Side-chain replacements in a nanobody against a PTS IIA subunit

A tyrosine on a target helix, with the nanobody's CDR2 gathered around it, is the landmark of this site on PTS sugar transporter subunit IIA from an unclassified Paenibacillus. All structures here are predicted, and every binding outcome is computed from them rather than measured.

Target: MDSELVFLRQNFTTKEEVISFLGQKIYAEGLIRSTEGFIGLVLEREQAAPTAYGNLVAIPHPIIPQSNQTVWAVCTLQQPIDWGDKPVQFICLLSIERNGKEPPAKMYKHLMELVDNSDIIQQILKCETYEEFSRIIVKYKLY

Starting nanobody: DVQLQASGGGSVQAGGSLRLSCVASQNIAGFDLVGWYRQVPGSQRERVALIFLGVPLFAGSVEGRFTISRDNAKNSIYLQMNNLKPEDSAVYYCRAGISDDYWGQGTQVTVSS

Co-folded model of the target and the binder:
Amino acid sequence: MDSELVFLRQNFTTKEEVISFLGQKIYAEGLIRSTEGFIGLVLEREQAAPTAYGNLVAIPHPIIPQSNQTVWAVCTLQQPIDWGDKPVQFICLLSIERNGKEPPAKMYKHLMELVDNSDIIQQILKCETYEEFSRIIVKYKLY
Amino acid sequence: DVQLQASGGGSVQAGGSLRLSCVASQNIAGFDLVGWYRQVPGSQRERVALIFLGVPLFAGSVEGRFTISRDNAKNSIYLQMNNLKPEDSAVYYCRAGISDDYWGQGTQVTVSS
């Protein structure tokens, strides 16, 4: 987990704000060619159905892979926001490698553990620093 | 609104196999999350196996013994359970969703030693 892609206790109020913010940060790390192109593909996927999977967790992702390497960019919010049909407060924007040979099964397993575990999410939502967040990730082996 | 019908449960001796089926009332090909949970009375429902974004994911206790598949033409999700153990005894529930969560009614699996 890269500290430049973890943003804790932010004050965003809309899905579009969060996706745009995280997309810009992924671009700044050199992982995608175009912020607008990437965000467009993520929002296209959201049009089919919102990517809120329960337990305050959203996992937005582009309709097709666009990235130089597979990473996740994390945002937590001070207050839950509407993600179309469910409130969310932990957002993990997936940046998936173009032409990758293997799906990121380990990453997906970790995301599903968050969806299934309210205790883990509640601990993460209290984190104010990357060091606190990192300790939770290590404790539950979510890396 | 999608309705899920789970079937295929039953009683089996330890070491045996069962195949669970879950049939959806409509097309589920575009669903990000399909799979199976189980629950023993007095315990919380736990994840057994899911297909998330096309990738099968398993609980550690069943990895290597269970497999999961979907047949989009039949709107069906399957759980093949091999080398069953008494601790696998539970009510098994299928799940499917994108944003809305749909759950089946459950099917009982009982494994005797």

Numbering is sequential along each chain, not an antibody scheme. That tyrosine is target Tyr108, contacted by binder Phe52, Leu53, Val55 and Leu57. In CDR1, Asp32 forms a salt bridge with target Arg45, while CDR3 meets target Ala49, Asp85 and Lys86. Each round modifies the reference, the best design so far, and is compared with it.

Round 1 tries L53V, and computed binding goes down. Binder Leu53 rests against target His61 and Tyr108, whereas valine reaches only Tyr108. Hydrogen bonds gained elsewhere do not compensate, suggesting that leucine's reach matters.

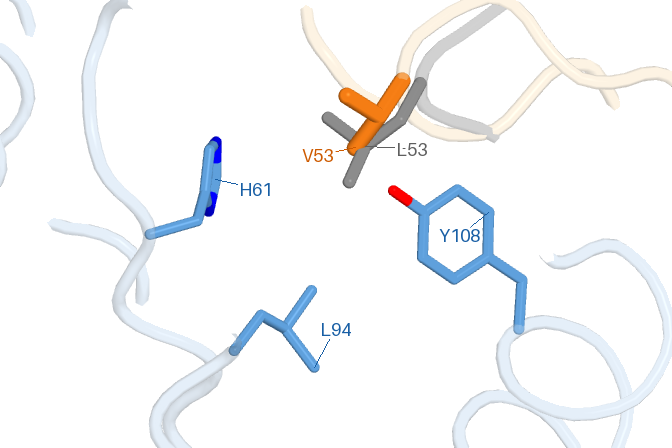
L53V with target His61, Leu94 and Tyr108, showing the old side chain in gray, the new one in orange and target residues in blue. In every panel, a dashed line is a polar contact in that particular model; the text counts only contacts that most of the models share.

With V55T in round 2, computed binding holds about level, and the reference stays. Threonine, like valine, touches target Pro103, Ala105 and Tyr108. Their branched shapes are similar, and the hydroxyl is apparently tolerated.

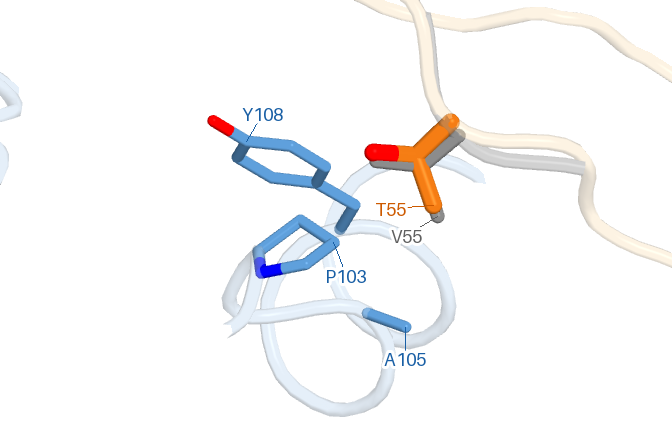
V55T beside target Pro103, Ala105 and Tyr108.

Round 3, L53E + I98D, is predicted to diminish binding sharply. No reliable pose emerges. Both replacements put a carboxylate where a hydrocarbon packed, against target His61 and Tyr108 in one case and Ala49 in the other. Burying charge is probably costly, though the two effects cannot be separated.

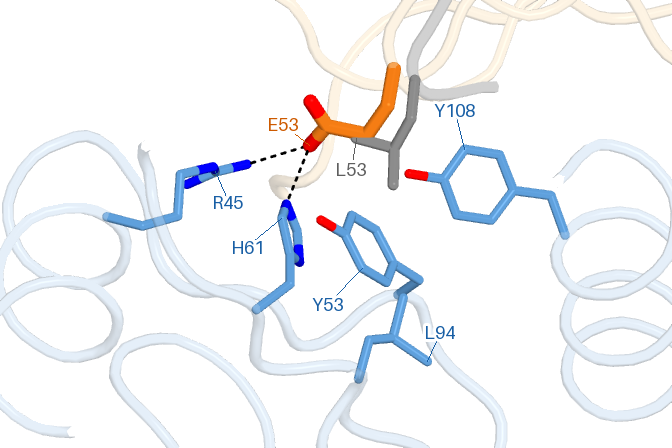
L53E with target Arg45, Tyr53, His61, Leu94 and Tyr108.

In round 4, V55Y sends computed binding down. Tyrosine keeps target Pro103 and Tyr108 but loses Ala105. A large ring may fit this spot less well than a compact branched side chain.

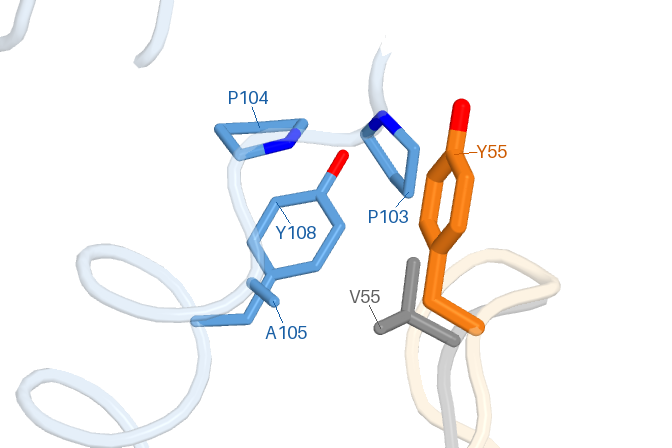
V55Y near target Pro103, Pro104, Ala105 and Tyr108.

Round 5 makes F52M, and computed binding drops steeply. Binder Phe52 nestles among target Tyr53, Ile59, Tyr108 and Met112, while the methionine variant cannot be placed with confidence. A flexible chain is likely a poor substitute for a flat ring in this aromatic, hydrophobic patch.

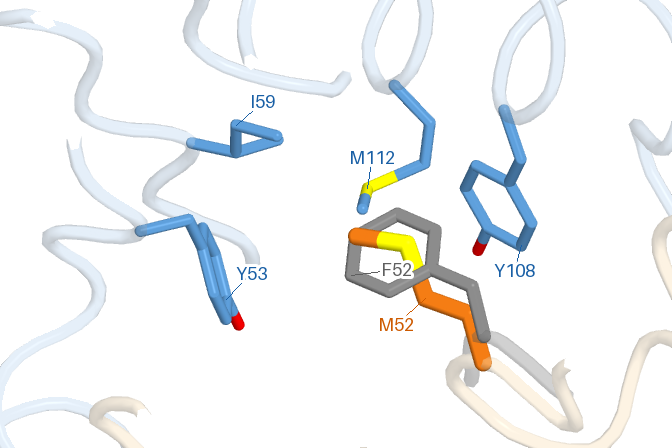
F52M among target Tyr53, Ile59, Tyr108 and Met112.

L57F + F58L, in round 6, is predicted to diminish binding. Binder Leu57 lies along target Ala105, Tyr108, Lys109 and Met112, whereas binder Phe58 only grazes Lys109. Crowding of the helix by the new ring is plausible, but the pose is uncertain and neither replacement is isolated.

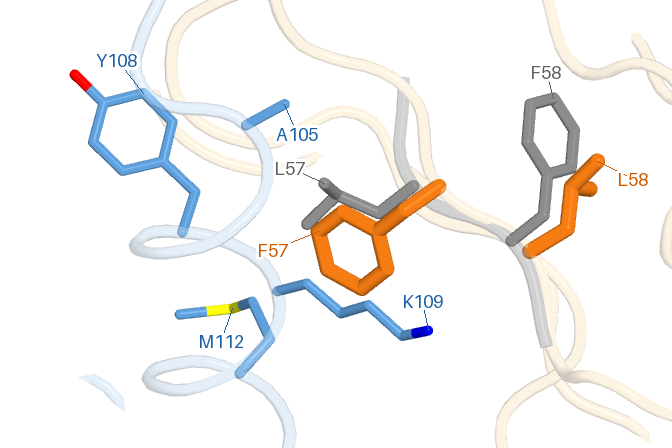
L57F + F58L alongside target Ala105, Tyr108, Lys109 and Met112.

Round 7 pairs F52L + L57I, and computed binding goes far down. The model gives no dependable arrangement. Both original side chains touch target Tyr108 and Met112, so removing a ring and moving a branch may spoil a shared surface, even though it stays hydrophobic.

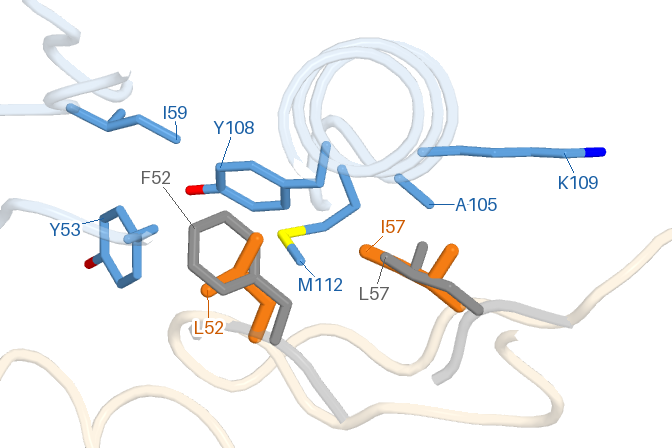
F52L + L57I with target Tyr53, Ile59, Ala105, Tyr108, Lys109 and Met112.

Round 8 brings G97M + S99G to CDR3, and computed binding goes up. Binder Gly97 has no consistent partner, but methionine reaches target Tyr53 and Lys86. Gly99 gives up serine's hydrogen bond to target Asp85 while keeping the backbone bond to Lys86, and binder Asp101 loses its salt bridge to that lysine. Added packing or backbone freedom may outweigh these polar losses. Both replacements enter the reference.

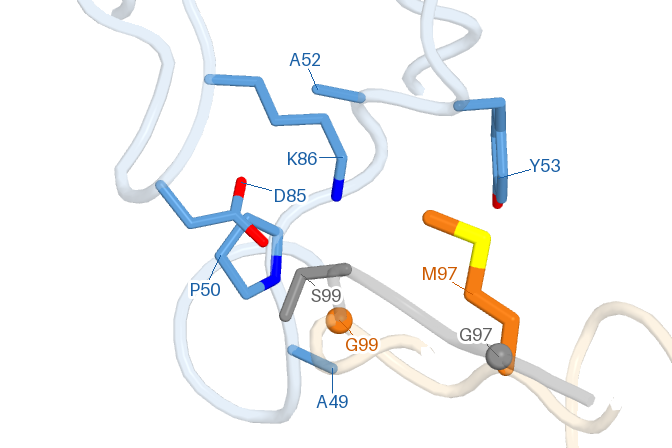
G97M + S99G with target Ala49, Pro50, Ala52, Tyr53, Asp85 and Lys86.

In round 9, D32R + L57H is predicted to diminish binding greatly. The variant has no trustworthy pose. Binder Asp32 pairs with target Arg45 and hydrogen-bonds to target Tyr53, so arginine could turn attraction into repulsion. Histidine also brings polarity to leucine's place against target Tyr108, Lys109 and Met112. Either could be responsible.

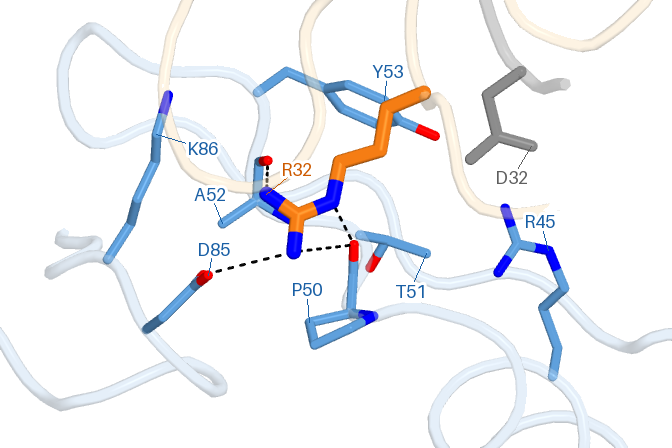
D32R with target Arg45, Pro50, Thr51, Ala52, Tyr53, Asp85 and Lys86.

Round 10 introduces I98F, which is predicted to boost binding. Isoleucine at this CDR3 position touches target Ala49, while phenylalanine covers Ala48 too. The small alanines probably leave a shallow surface that suits a broad ring. Phe98 is carried forward.

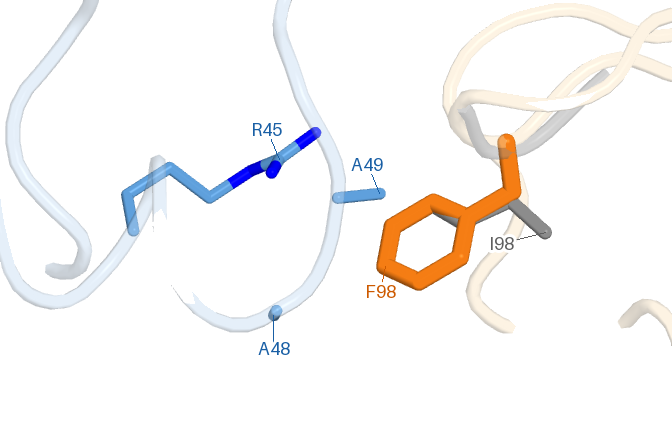
I98F beside target Arg45, Ala48 and Ala49.

With D32E + V55T in round 11, computed binding goes up. Binder Glu32 keeps the salt bridge to target Arg45 and the hydrogen bond to target Tyr53. Longer by a methylene, it also hydrogen-bonds to target His61 and packs against Arg45 and His61 instead of Tyr53. Thr55 retains valine's contacts. Elsewhere, binder Leu33 gains packing with target Tyr53 and Met112, and the Phe58 backbone bonds to target Lys109. Round 2 hints that glutamate contributes more, but D32E is not tested alone. The reference takes both.

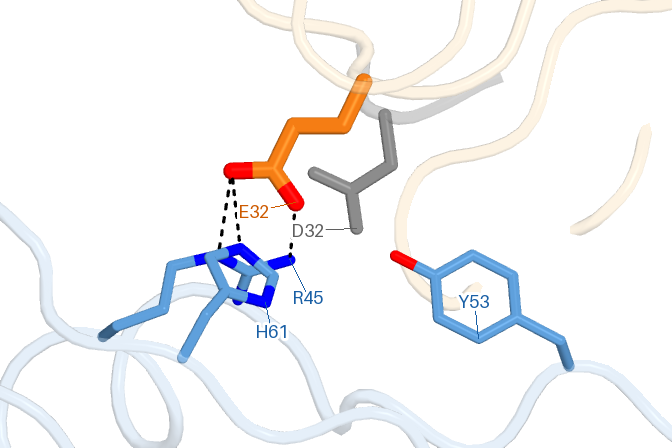
D32E with target Arg45, Tyr53 and His61.

Round 12, T55V + F98T, takes computed binding sharply down. Valine keeps the same partners, but Thr98 touches only target Ala49, where the reference's Phe98 now spans Arg45, Ala48 and Ala49. Hydrogen bonds appear elsewhere, yet binder Phe58 loses its own, and binder Asp100 approaches the like-charged target Asp85. The missing ring seems the likelier cause, given how similarly valine and threonine behave in round 2.

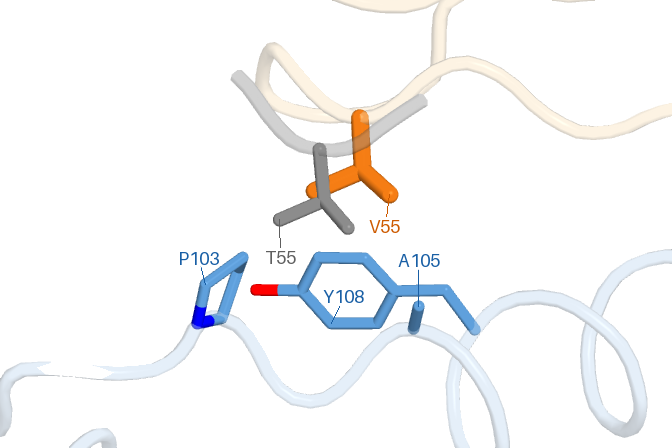
T55V beside target Pro103, Ala105 and Tyr108.

L53H, in round 13, is predicted to diminish binding heavily. Histidine touches target His61 and Tyr108 just as leucine does, so its own contacts do not explain the result. Its polar ring may unsettle CDR2: binder Thr55, Leu57 and Phe58 lose contact with target Pro103, Ala105 and Lys109, respectively.

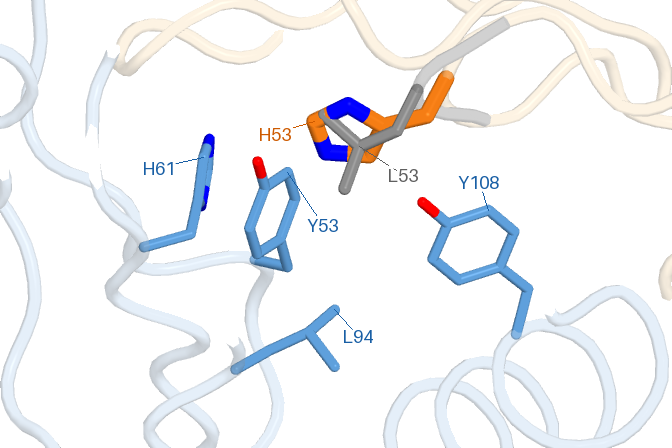
L53H with target Tyr53, His61, Leu94 and Tyr108.

Round 14 tests G99R, and computed binding falls a long way. Arginine leans on target Ala49, but the backbone hydrogen bond to target Lys86, made by both serine and glycine, disappears. The bulky side chain probably shifts the loop, and a new salt bridge from binder Glu63 to target Lys109 does not make up for it.

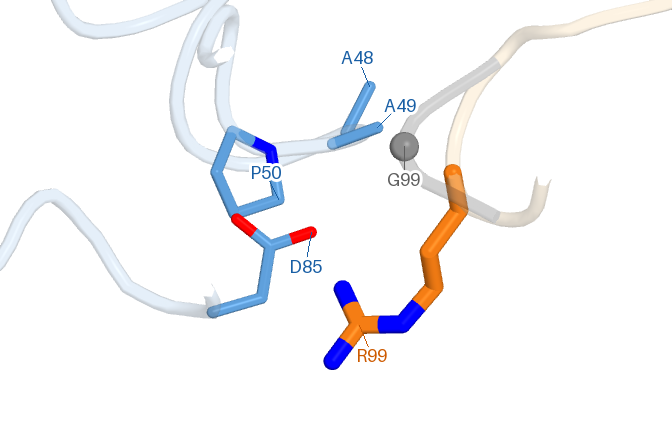
G99R near target Ala48, Ala49, Pro50 and Asp85.

For F52L + T55Y in round 15, computed binding goes down steeply. Binder Leu52 keeps target Tyr53, Tyr108 and Met112 but misses Ile59. Tyr55 retains threonine's partners, while binder Leu57 loses target Ala105 and the Phe58 hydrogen bond goes. An underfilled patch and an oversized neighbor could both contribute, consistent with rounds 4 and 7.

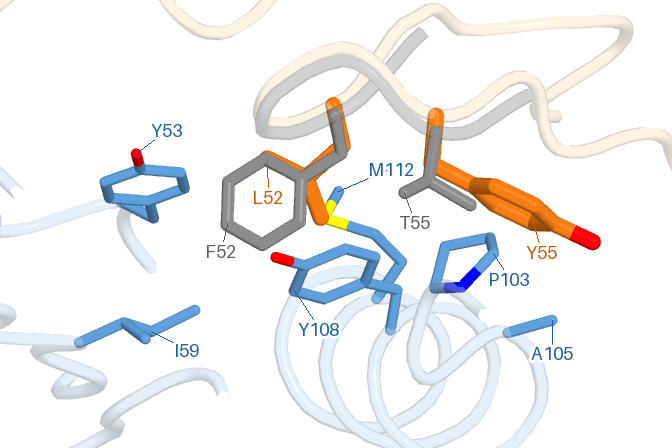
F52L + T55Y with target Tyr53, Ile59, Pro103, Ala105, Tyr108 and Met112.

Round 16 combines L53Y + L57I and is predicted to diminish binding severely. The new tyrosine keeps leucine's packing and hydrogen-bonds to target Tyr53 and His61, but binder Glu32 loses its bond to His61. Ile57 meets target Lys109 and Met112 instead of Ala105 and Tyr108, and binder Leu33 and Thr55 each lose some packing. The new hydrogen bonds seem to come at the expense of the surrounding fit, though neither replacement can be singled out.

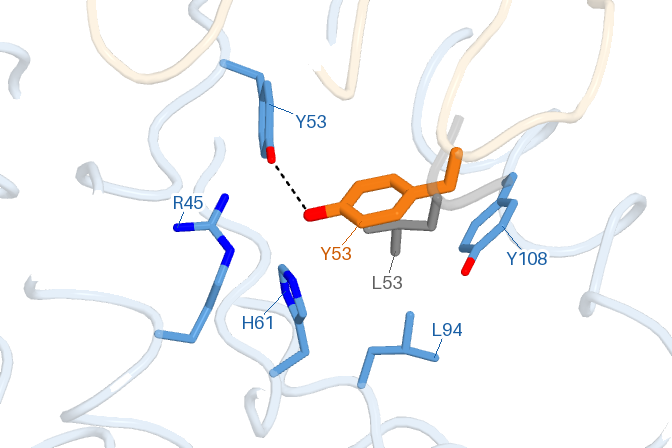
L53Y with target Arg45, Tyr53, His61, Leu94 and Tyr108.

The best design is the reference from round 11, carrying D32E + V55T + G97M + I98F + S99G. Its computed binding is far above that of the start, and its interface is confidently predicted.

Final nanobody: DVQLQASGGGSVQAGGSLRLSCVASQNIAGFELVGWYRQVPGSQRERVALIFLGTPLFAGSVEGRFTISRDNAKNSIYLQMNNLKPEDSAVYYCRAMFGDDYWGQGTQVTVSS

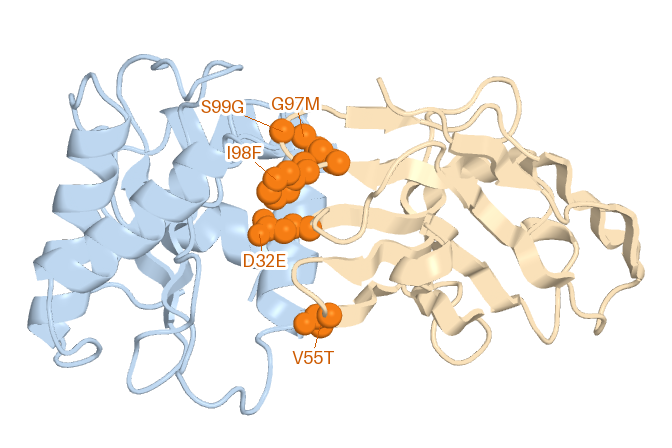
The whole final complex, with the target pale blue, the binder pale orange and side chains that differ from the start as orange spheres.

Against this target, the predictions favor a closely fitted, mostly hydrophobic CDR2 around target Tyr108. That means Phe52 reaching target Ile59, Leu53 extending to target His61, a compact valine or threonine at 55, and probably Leu57, which is only ever replaced alongside another residue. Binder Leu33 and Leu50 cover target Met112, and framework Arg47 pairs with target Asp116, although these positions are untested.

In the other loops, the predictions favor an acid at binder position 32, apparently best as a glutamate linking target Arg45, Tyr53 and His61. They also favor an aromatic ring at 98 over target Ala48 and Ala49, and Met97 together with a small residue at 99 whose backbone can bond to target Lys86. They disfavor losing the ring at binder position 52, shorter or more polar residues at 53, tyrosine at 55 and arginine at 99. Designs carrying a positive charge at 32 or a small polar residue at 98 also fare poorly in the models.